The surface that this nanobody covers on the ribosomal silencing factor RsfS, from a Planctomycetota bacterium, is built from strands, an adjoining loop and nearby helices. It presents tryptophans, tyrosines and aliphatic side chains, mixed with charged groups and exposed backbone.

Target sequence: MTHGKSGAQAASTPQESTPSYSPARLAHAVGDLILDKKGENLVVIDVEKVTSLADLIVVATGTSRRHVLAMATEIHAMAKQKGLPLLGEEGLDQGWWILIDLGDVVVHIMQAEAREYYDLEAIWGDGEVVRRMGPDDVVA

Starting nanobody: QVQLQESGGGLVQAGGSLRLSCAASGSIASNAYAGWYRQAPGKQREFVAISFEQRGLYAGSVKGRFTISRDNAKNTVYLQMNSLEPEDTAVYYCNVFQNRKLYWGQGTQVTVSA

Residues are numbered sequentially along each chain, without an antibody numbering scheme. All structures and outcomes here come from computer prediction, not from experiment. Each round mutates the reference, meaning the best design so far, and is compared with it.

In round 1, N31T+R55T+K101Q seems to enhance predicted affinity, and becomes the reference. In CDR2, Thr55 gives up the arginine's salt bridge to target Asp101 but adds a hydrogen bond to target Glu90, which a short hydroxyl-bearing side chain suits. In CDR1, Thr31 keeps the asparagine's hydrogen bonds to target Asp93 and Gln94. Binder position 101 makes no lasting contact either way. No mutation can be credited alone.

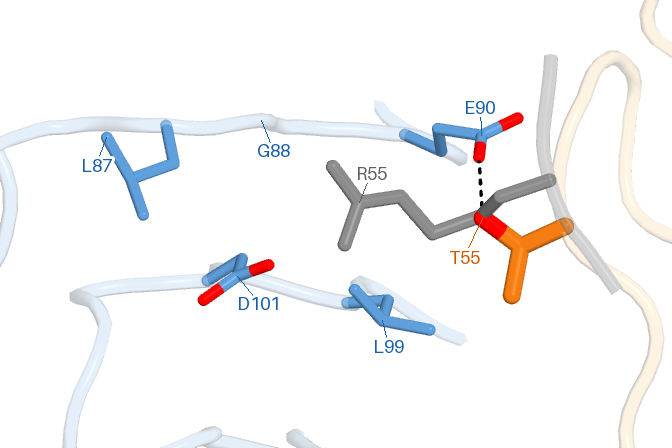
R55T near target Glu90, Leu99 and Asp101, with the old side chain gray, the new one orange and target residues blue. These views use one predicted model apiece and draw its polar contacts as dashes; the discussion ignores those that don't recur across predictions.

In round 2, I50Y+Q98L is a large step backward in predicted binding. Binder Ile50 had rested against target Trp97 and Tyr118, while binder Gln98 only grazed the target. The variant cannot be placed reliably, so crowding by the larger tyrosine is just a plausible inference.

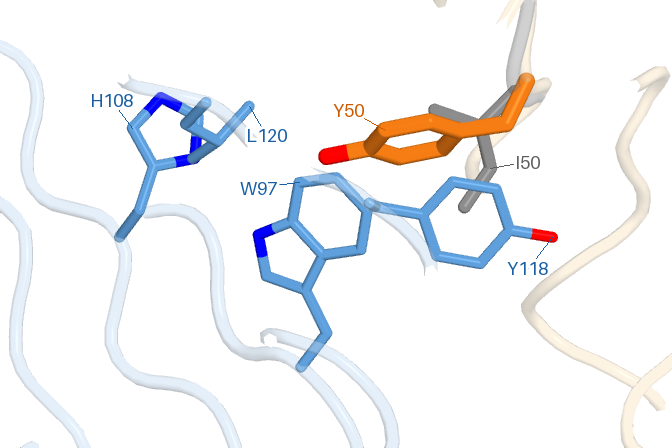
I50Y, laid onto the earlier pose, with target Trp97, His108, Tyr118 and Leu120.

Modelled binding after round 3's F52L+Q54K is stronger, and both mutations are carried forward. Leu52 touches the same target residues as the phenylalanine did (Glu90, Trp97 and Leu99), and Lys54 keeps a backbone hydrogen bond to Glu90. Between them, binder Glu53 now lies against Glu90 and hydrogen-bonds to the backbone of target Gly91. The smaller leucine may let CDR2 settle closer, and lysine may complement the acidic surroundings.

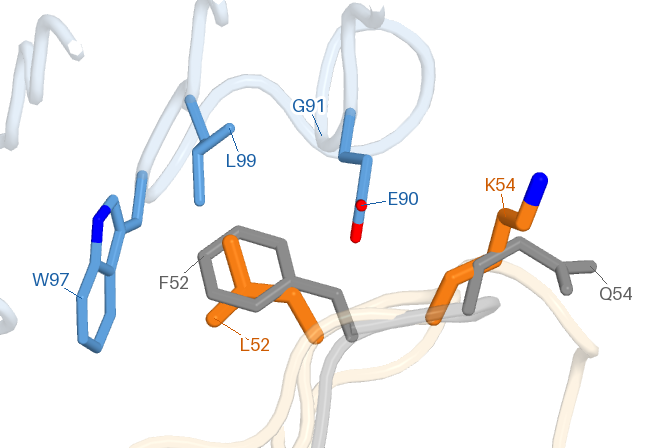
F52L+Q54K with target Glu90, Gly91, Trp97 and Leu99.

Round 4's Y33G+L57P+F97L seems to diminish predicted affinity sharply, leaving no trustworthy model of the complex. Binder Tyr33 had hydrogen-bonded to the backbone of target Gly91 and Trp97 while lying against Gln94 and Trp96. Binder Leu57 touched target Trp97, and binder Phe97 touched Trp96. Together the mutations probably strip too much cover from the tryptophans.

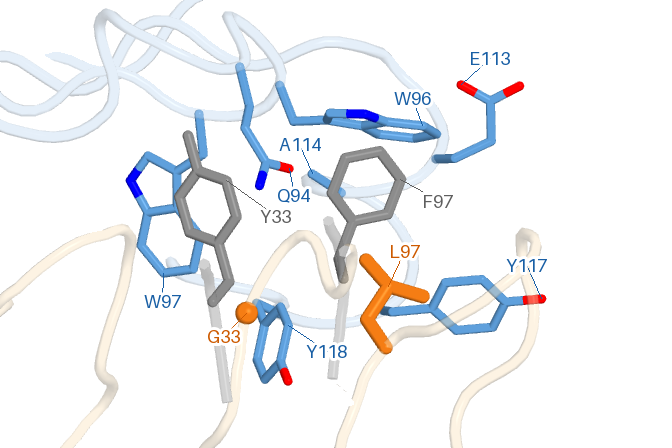
Y33G and F97L with target Gln94, Trp96, Trp97 and Tyr118.

In round 5, L52I+R100G is neither a gain nor a loss in predicted binding, so the reference stays. Ile52 still meets target Glu90 and Trp97 but loses Leu99. Gly100 removes a CDR3 positive charge that sat near target Arg65. Binder Glu53 loses its backbone bond to Glu90, while binder Gly60 gains one to target Ala122. Small gains and losses may cancel.

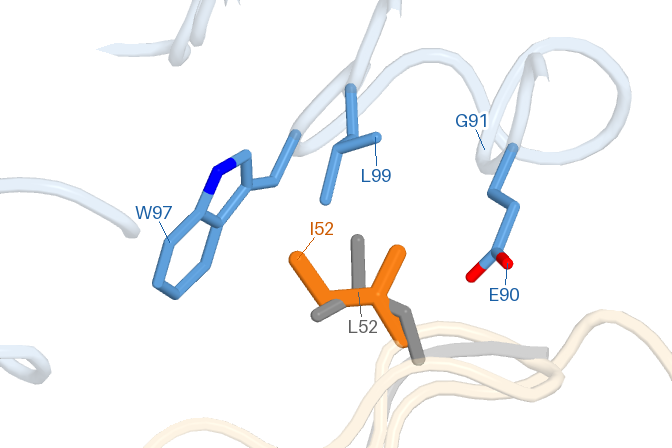
L52I with target Glu90, Gly91, Trp97 and Leu99.

Computed binding after round 6's Y33P+F97Y+N99D is much weaker. Pro33 cannot make the tyrosine's bonds to target Gly91 and Trp97, and binder Asp99 loses the asparagine's backbone bond to target Gln94. The pose shifts, bringing binder Tyr97 against target Glu113, Tyr117 and Tyr118 while Thr31 leaves target Asp93. The new contacts apparently do not repay the loosened hold on the target's loop.

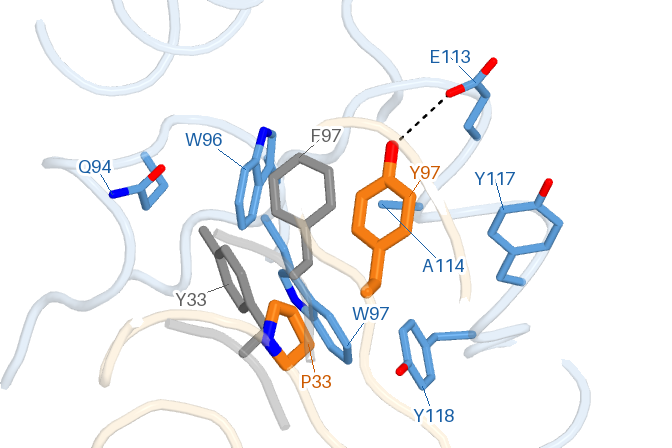
Y33P and F97Y with target Trp96, Trp97, Glu113, Tyr117 and Tyr118.

In round 7, K54N+L102Y seems to diminish predicted affinity greatly. Asn54 retains the backbone bond to target Glu90, though the positive charge is gone. In CDR3, Tyr102 keeps the leucine's contact with target Tyr117, adds Trp96 and hydrogen-bonds to Glu113. These contacts look favorable and do not explain the result.

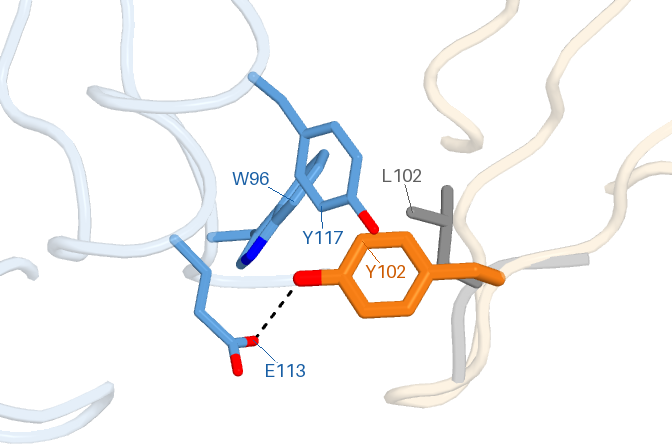
L102Y with target Trp96, Glu113 and Tyr117.

Round 8's A32S+F97Y+R100D is an improvement in predicted binding and becomes the reference. Binder Arg100 had faced target Arg65, positive against positive, whereas Asp100 forms a salt bridge with it. That reversal is the likeliest explanation, though it is not isolated. Ser32 only brushes target Gln94, as alanine did, and binder Tyr97 takes over the phenylalanine's contact with target Trp96.

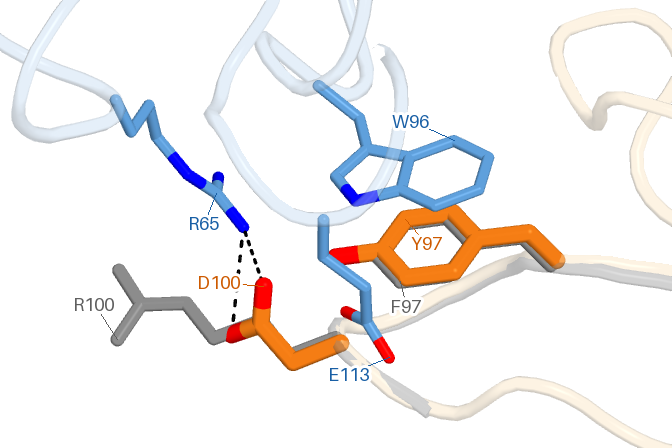
F97Y and R100D with target Arg65, Trp96 and Glu113.

Predicted binding after round 9's I50M+L57S+Y97I is far weaker, and no dependable pose emerges. Binder Ile50 and Leu57 had both leaned on target Trp97, and binder Tyr97 on Trp96. A flexible methionine, a small polar serine and the loss of a ring could each spoil that nonpolar fit.

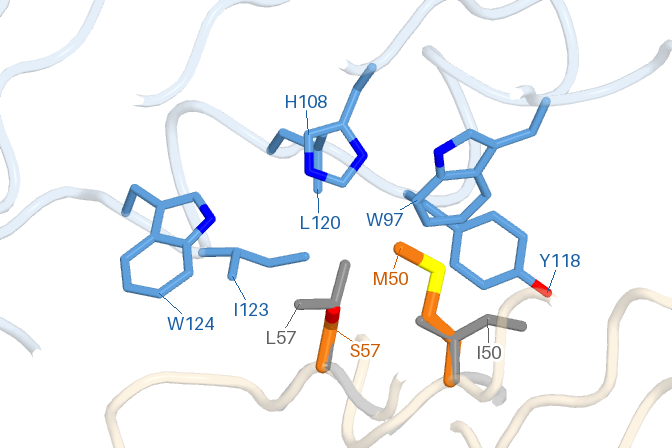
I50M and L57S, laid onto the earlier pose, with target Trp97, Tyr118, Leu120 and Ile123.

In round 10, Y33F+E53N seems to diminish modelled affinity severely. Phe33 still lies against target Gln94, Trp96 and Trp97, but without a hydroxyl it loses the bonds to the Gly91 and Trp97 backbone. Asn53 loses the glutamate's bond to Gly91, and binder Thr31 loses its bond to target Asp93. Losing these polar links together may be the cost.

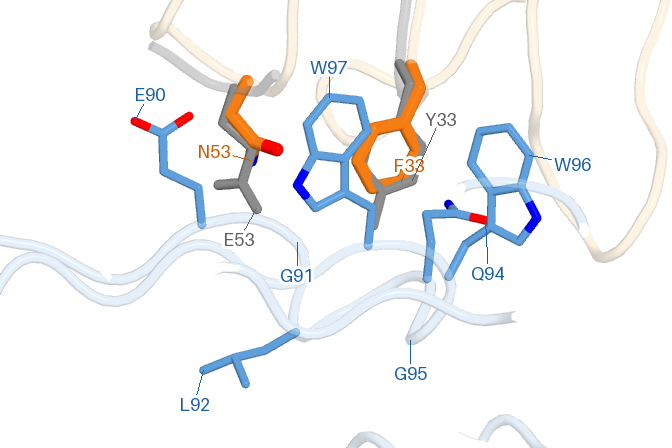
Y33F+E53N with target Glu90, Gly91, Gln94, Trp96 and Trp97.

Round 11's Y33Q+Y97F+D100E is a step backward in predicted binding. Gln33 preserves the bond to the backbone of target Trp97 but loses Gly91 and Trp96. Binder Phe97 still covers Trp96, and Glu100 still pairs with target Arg65. Since those conservative swaps keep their roles, position 33 is the likelier cause.

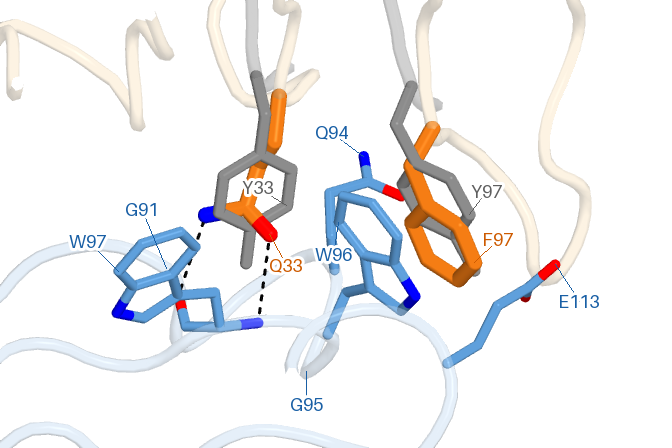
Y33Q and Y97F with target Gly91, Gln94, Trp96 and Trp97.

Computed binding after round 12's S32N+Y33N+Y97V is much weaker. Asn33 touches target Trp97 and Tyr118 but makes none of the tyrosine's hydrogen bonds, while binder Val97 meets Trp96 and Tyr118. Asn32 has no lasting contact, and binder Thr31 lets go of target Asp93 and Gln94. CDR1 appears to lose its grip on the target's loop.

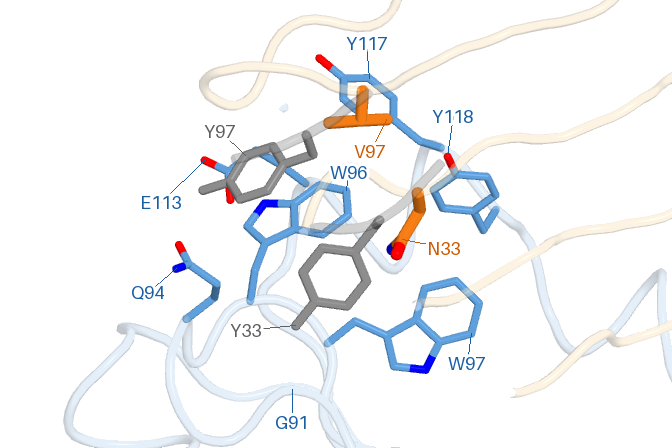
Y33N and Y97V with target Gln94, Trp96, Trp97 and Tyr118.

In round 13, L52K+Y58R+D100R seems to diminish predicted affinity drastically, with no credible placement of the binder. Lys52 puts a charge where leucine met target Trp97 and Leu99, and Arg100 replaces the partner of target Arg65 with a like charge. Either could hurt. Binder Tyr58 had only skimmed target Ile123.

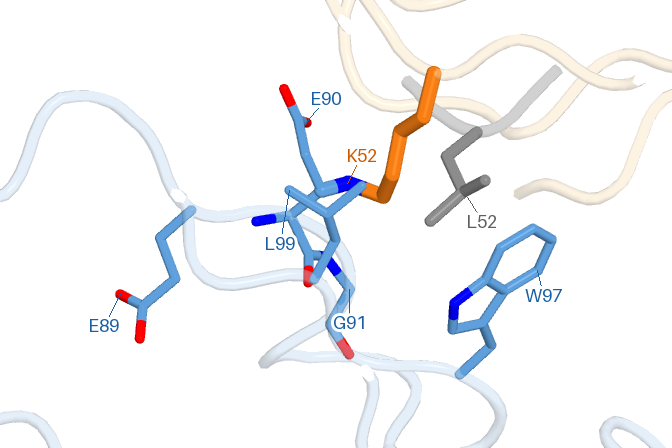
L52K with target Glu89, Glu90, Trp97 and Leu99.

Round 14's T55W+L102Y is a major step backward in predicted binding. Trp55 spreads over target Leu99, Asp101 and Val106 but loses the threonine's side-chain bond to Glu90, and binder Glu53 releases target Gly91. Tyr102 again reaches target Trp96 and Glu113. Its presence in round 7 as well makes it suspect, although it is never tested alone.

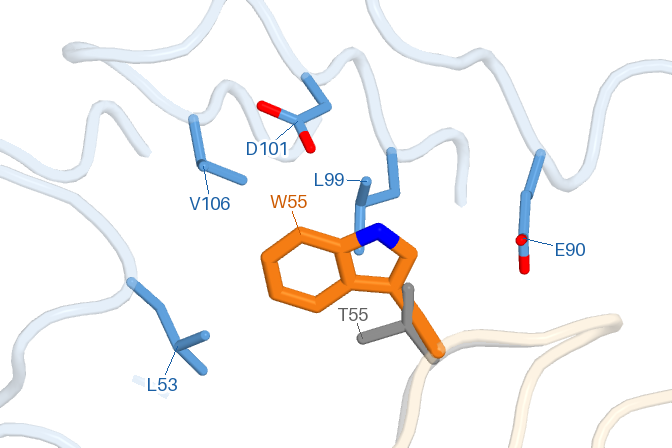
T55W with target Glu90, Leu99, Asp101 and Val106.

Modelled binding after round 15's T31R+L52I is far weaker, and the nanobody adopts a different pose. Arg31 abandons target Asp93 and Gln94 for a salt bridge with Asp101, while Ile52 moves from target Trp97 to Leu53 and Trp124. Because L52I was tolerated in round 5, the long, charged arginine is the more probable cause.

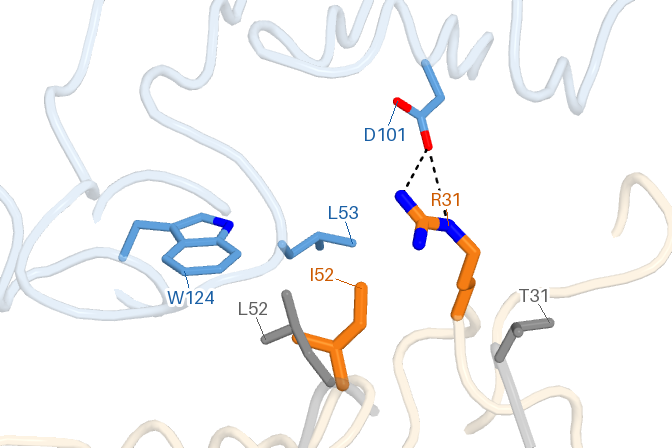
T31R+L52I, with the old binder laid onto the new pose, near target Leu53, Asp101 and Trp124.

In round 16, A29H+T55E+Y97I seems to diminish predicted affinity substantially. Glu55 trades the threonine's side-chain bond to target Glu90 for a like-charge encounter, which is probably repulsive. Binder Ile97 still touches target Trp96, but the salt bridge from Asp100 to target Arg65 disappears. His29, like the alanine before it, scarcely reaches target Gln94.

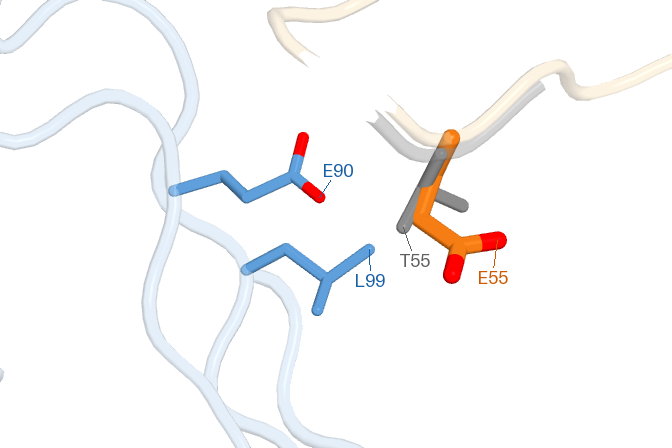
T55E with target Glu90 and Leu99.

Round 17's Y33P+K54R+G56T is neither a gain nor a loss in predicted binding, and is not kept. Pro33 loses the tyrosine's hydrogen bonds but touches target Gln94 and Trp96. Arg54 adds a salt bridge to target Glu90, binder Tyr97 and Leu102 extend their contacts, and Thr56 stays clear of the target. These gains may offset the loss, so Tyr33 is replaceable in some settings, and proline alone need not explain round 6.

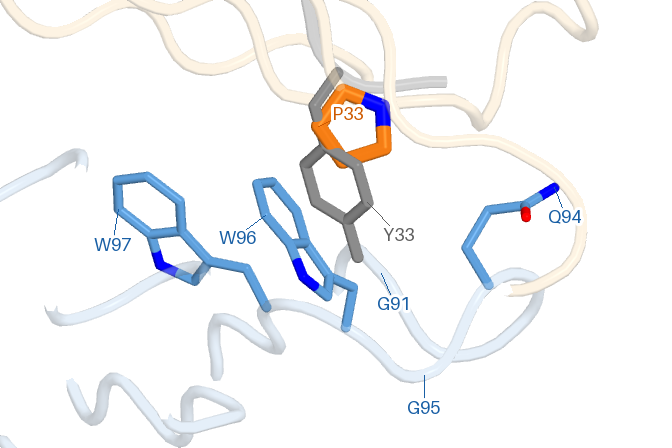
Y33P with target Gly91, Gln94, Trp96 and Trp97.

The best design overall is the one from round 8, carrying N31T+A32S+F52L+Q54K+R55T+F97Y+R100D+K101Q. Its interface is modelled with confidence, and its predicted binding is far better than that of the starting nanobody.

Final sequence: QVQLQESGGGLVQAGGSLRLSCAASGSIASTSYAGWYRQAPGKQREFVAISLEKTGLYAGSVKGRFTISRDNAKNTVYLQMNSLEPEDTAVYYCNVYQNDQLYWGQGTQVTVSA

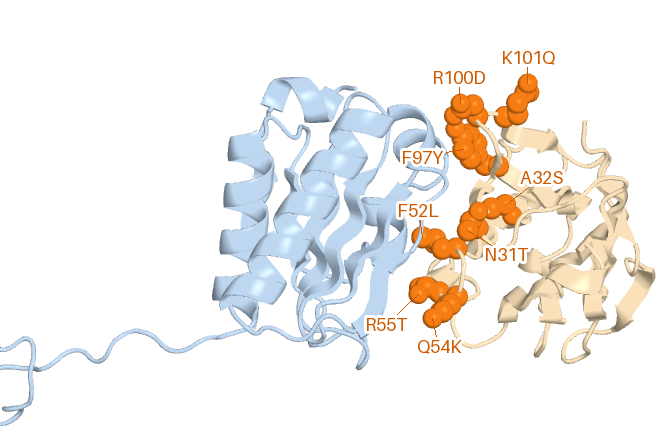
The final complex, with the target pale blue, the binder pale orange and side chains that differ from the start as orange spheres.

For this target, the predictions favor nonpolar cover over Trp96, Trp97, Tyr117 and Tyr118, surrounded by well-matched polar contacts. On the binder, that means aliphatic side chains at 50, 52, 57 and 102 and an aromatic ring at 97. The unmutated Tyr37, Phe47, Asn95 and Trp104 complete the contact with the target's tyrosines. Tyrosine is the best-supported choice at 33, offering both a ring and hydrogen bonds to the target's backbone.

Around that core, the predictions favor a small hydrogen-bonding residue at binder position 31 for target Asp93 and Gln94, and an acid at 100 for target Arg65. Target Glu90 is served by the backbone of binder residues 53 to 55, with a positive side chain at 54 and threonine at 55. They disfavor like charges facing Glu90 or Arg65, a charge at binder position 52, bulky replacements at 31, 50, 55 or 102, and shrinking several tryptophan-facing side chains at once. Because the mutations always come in groups, each of these preferences remains an inference.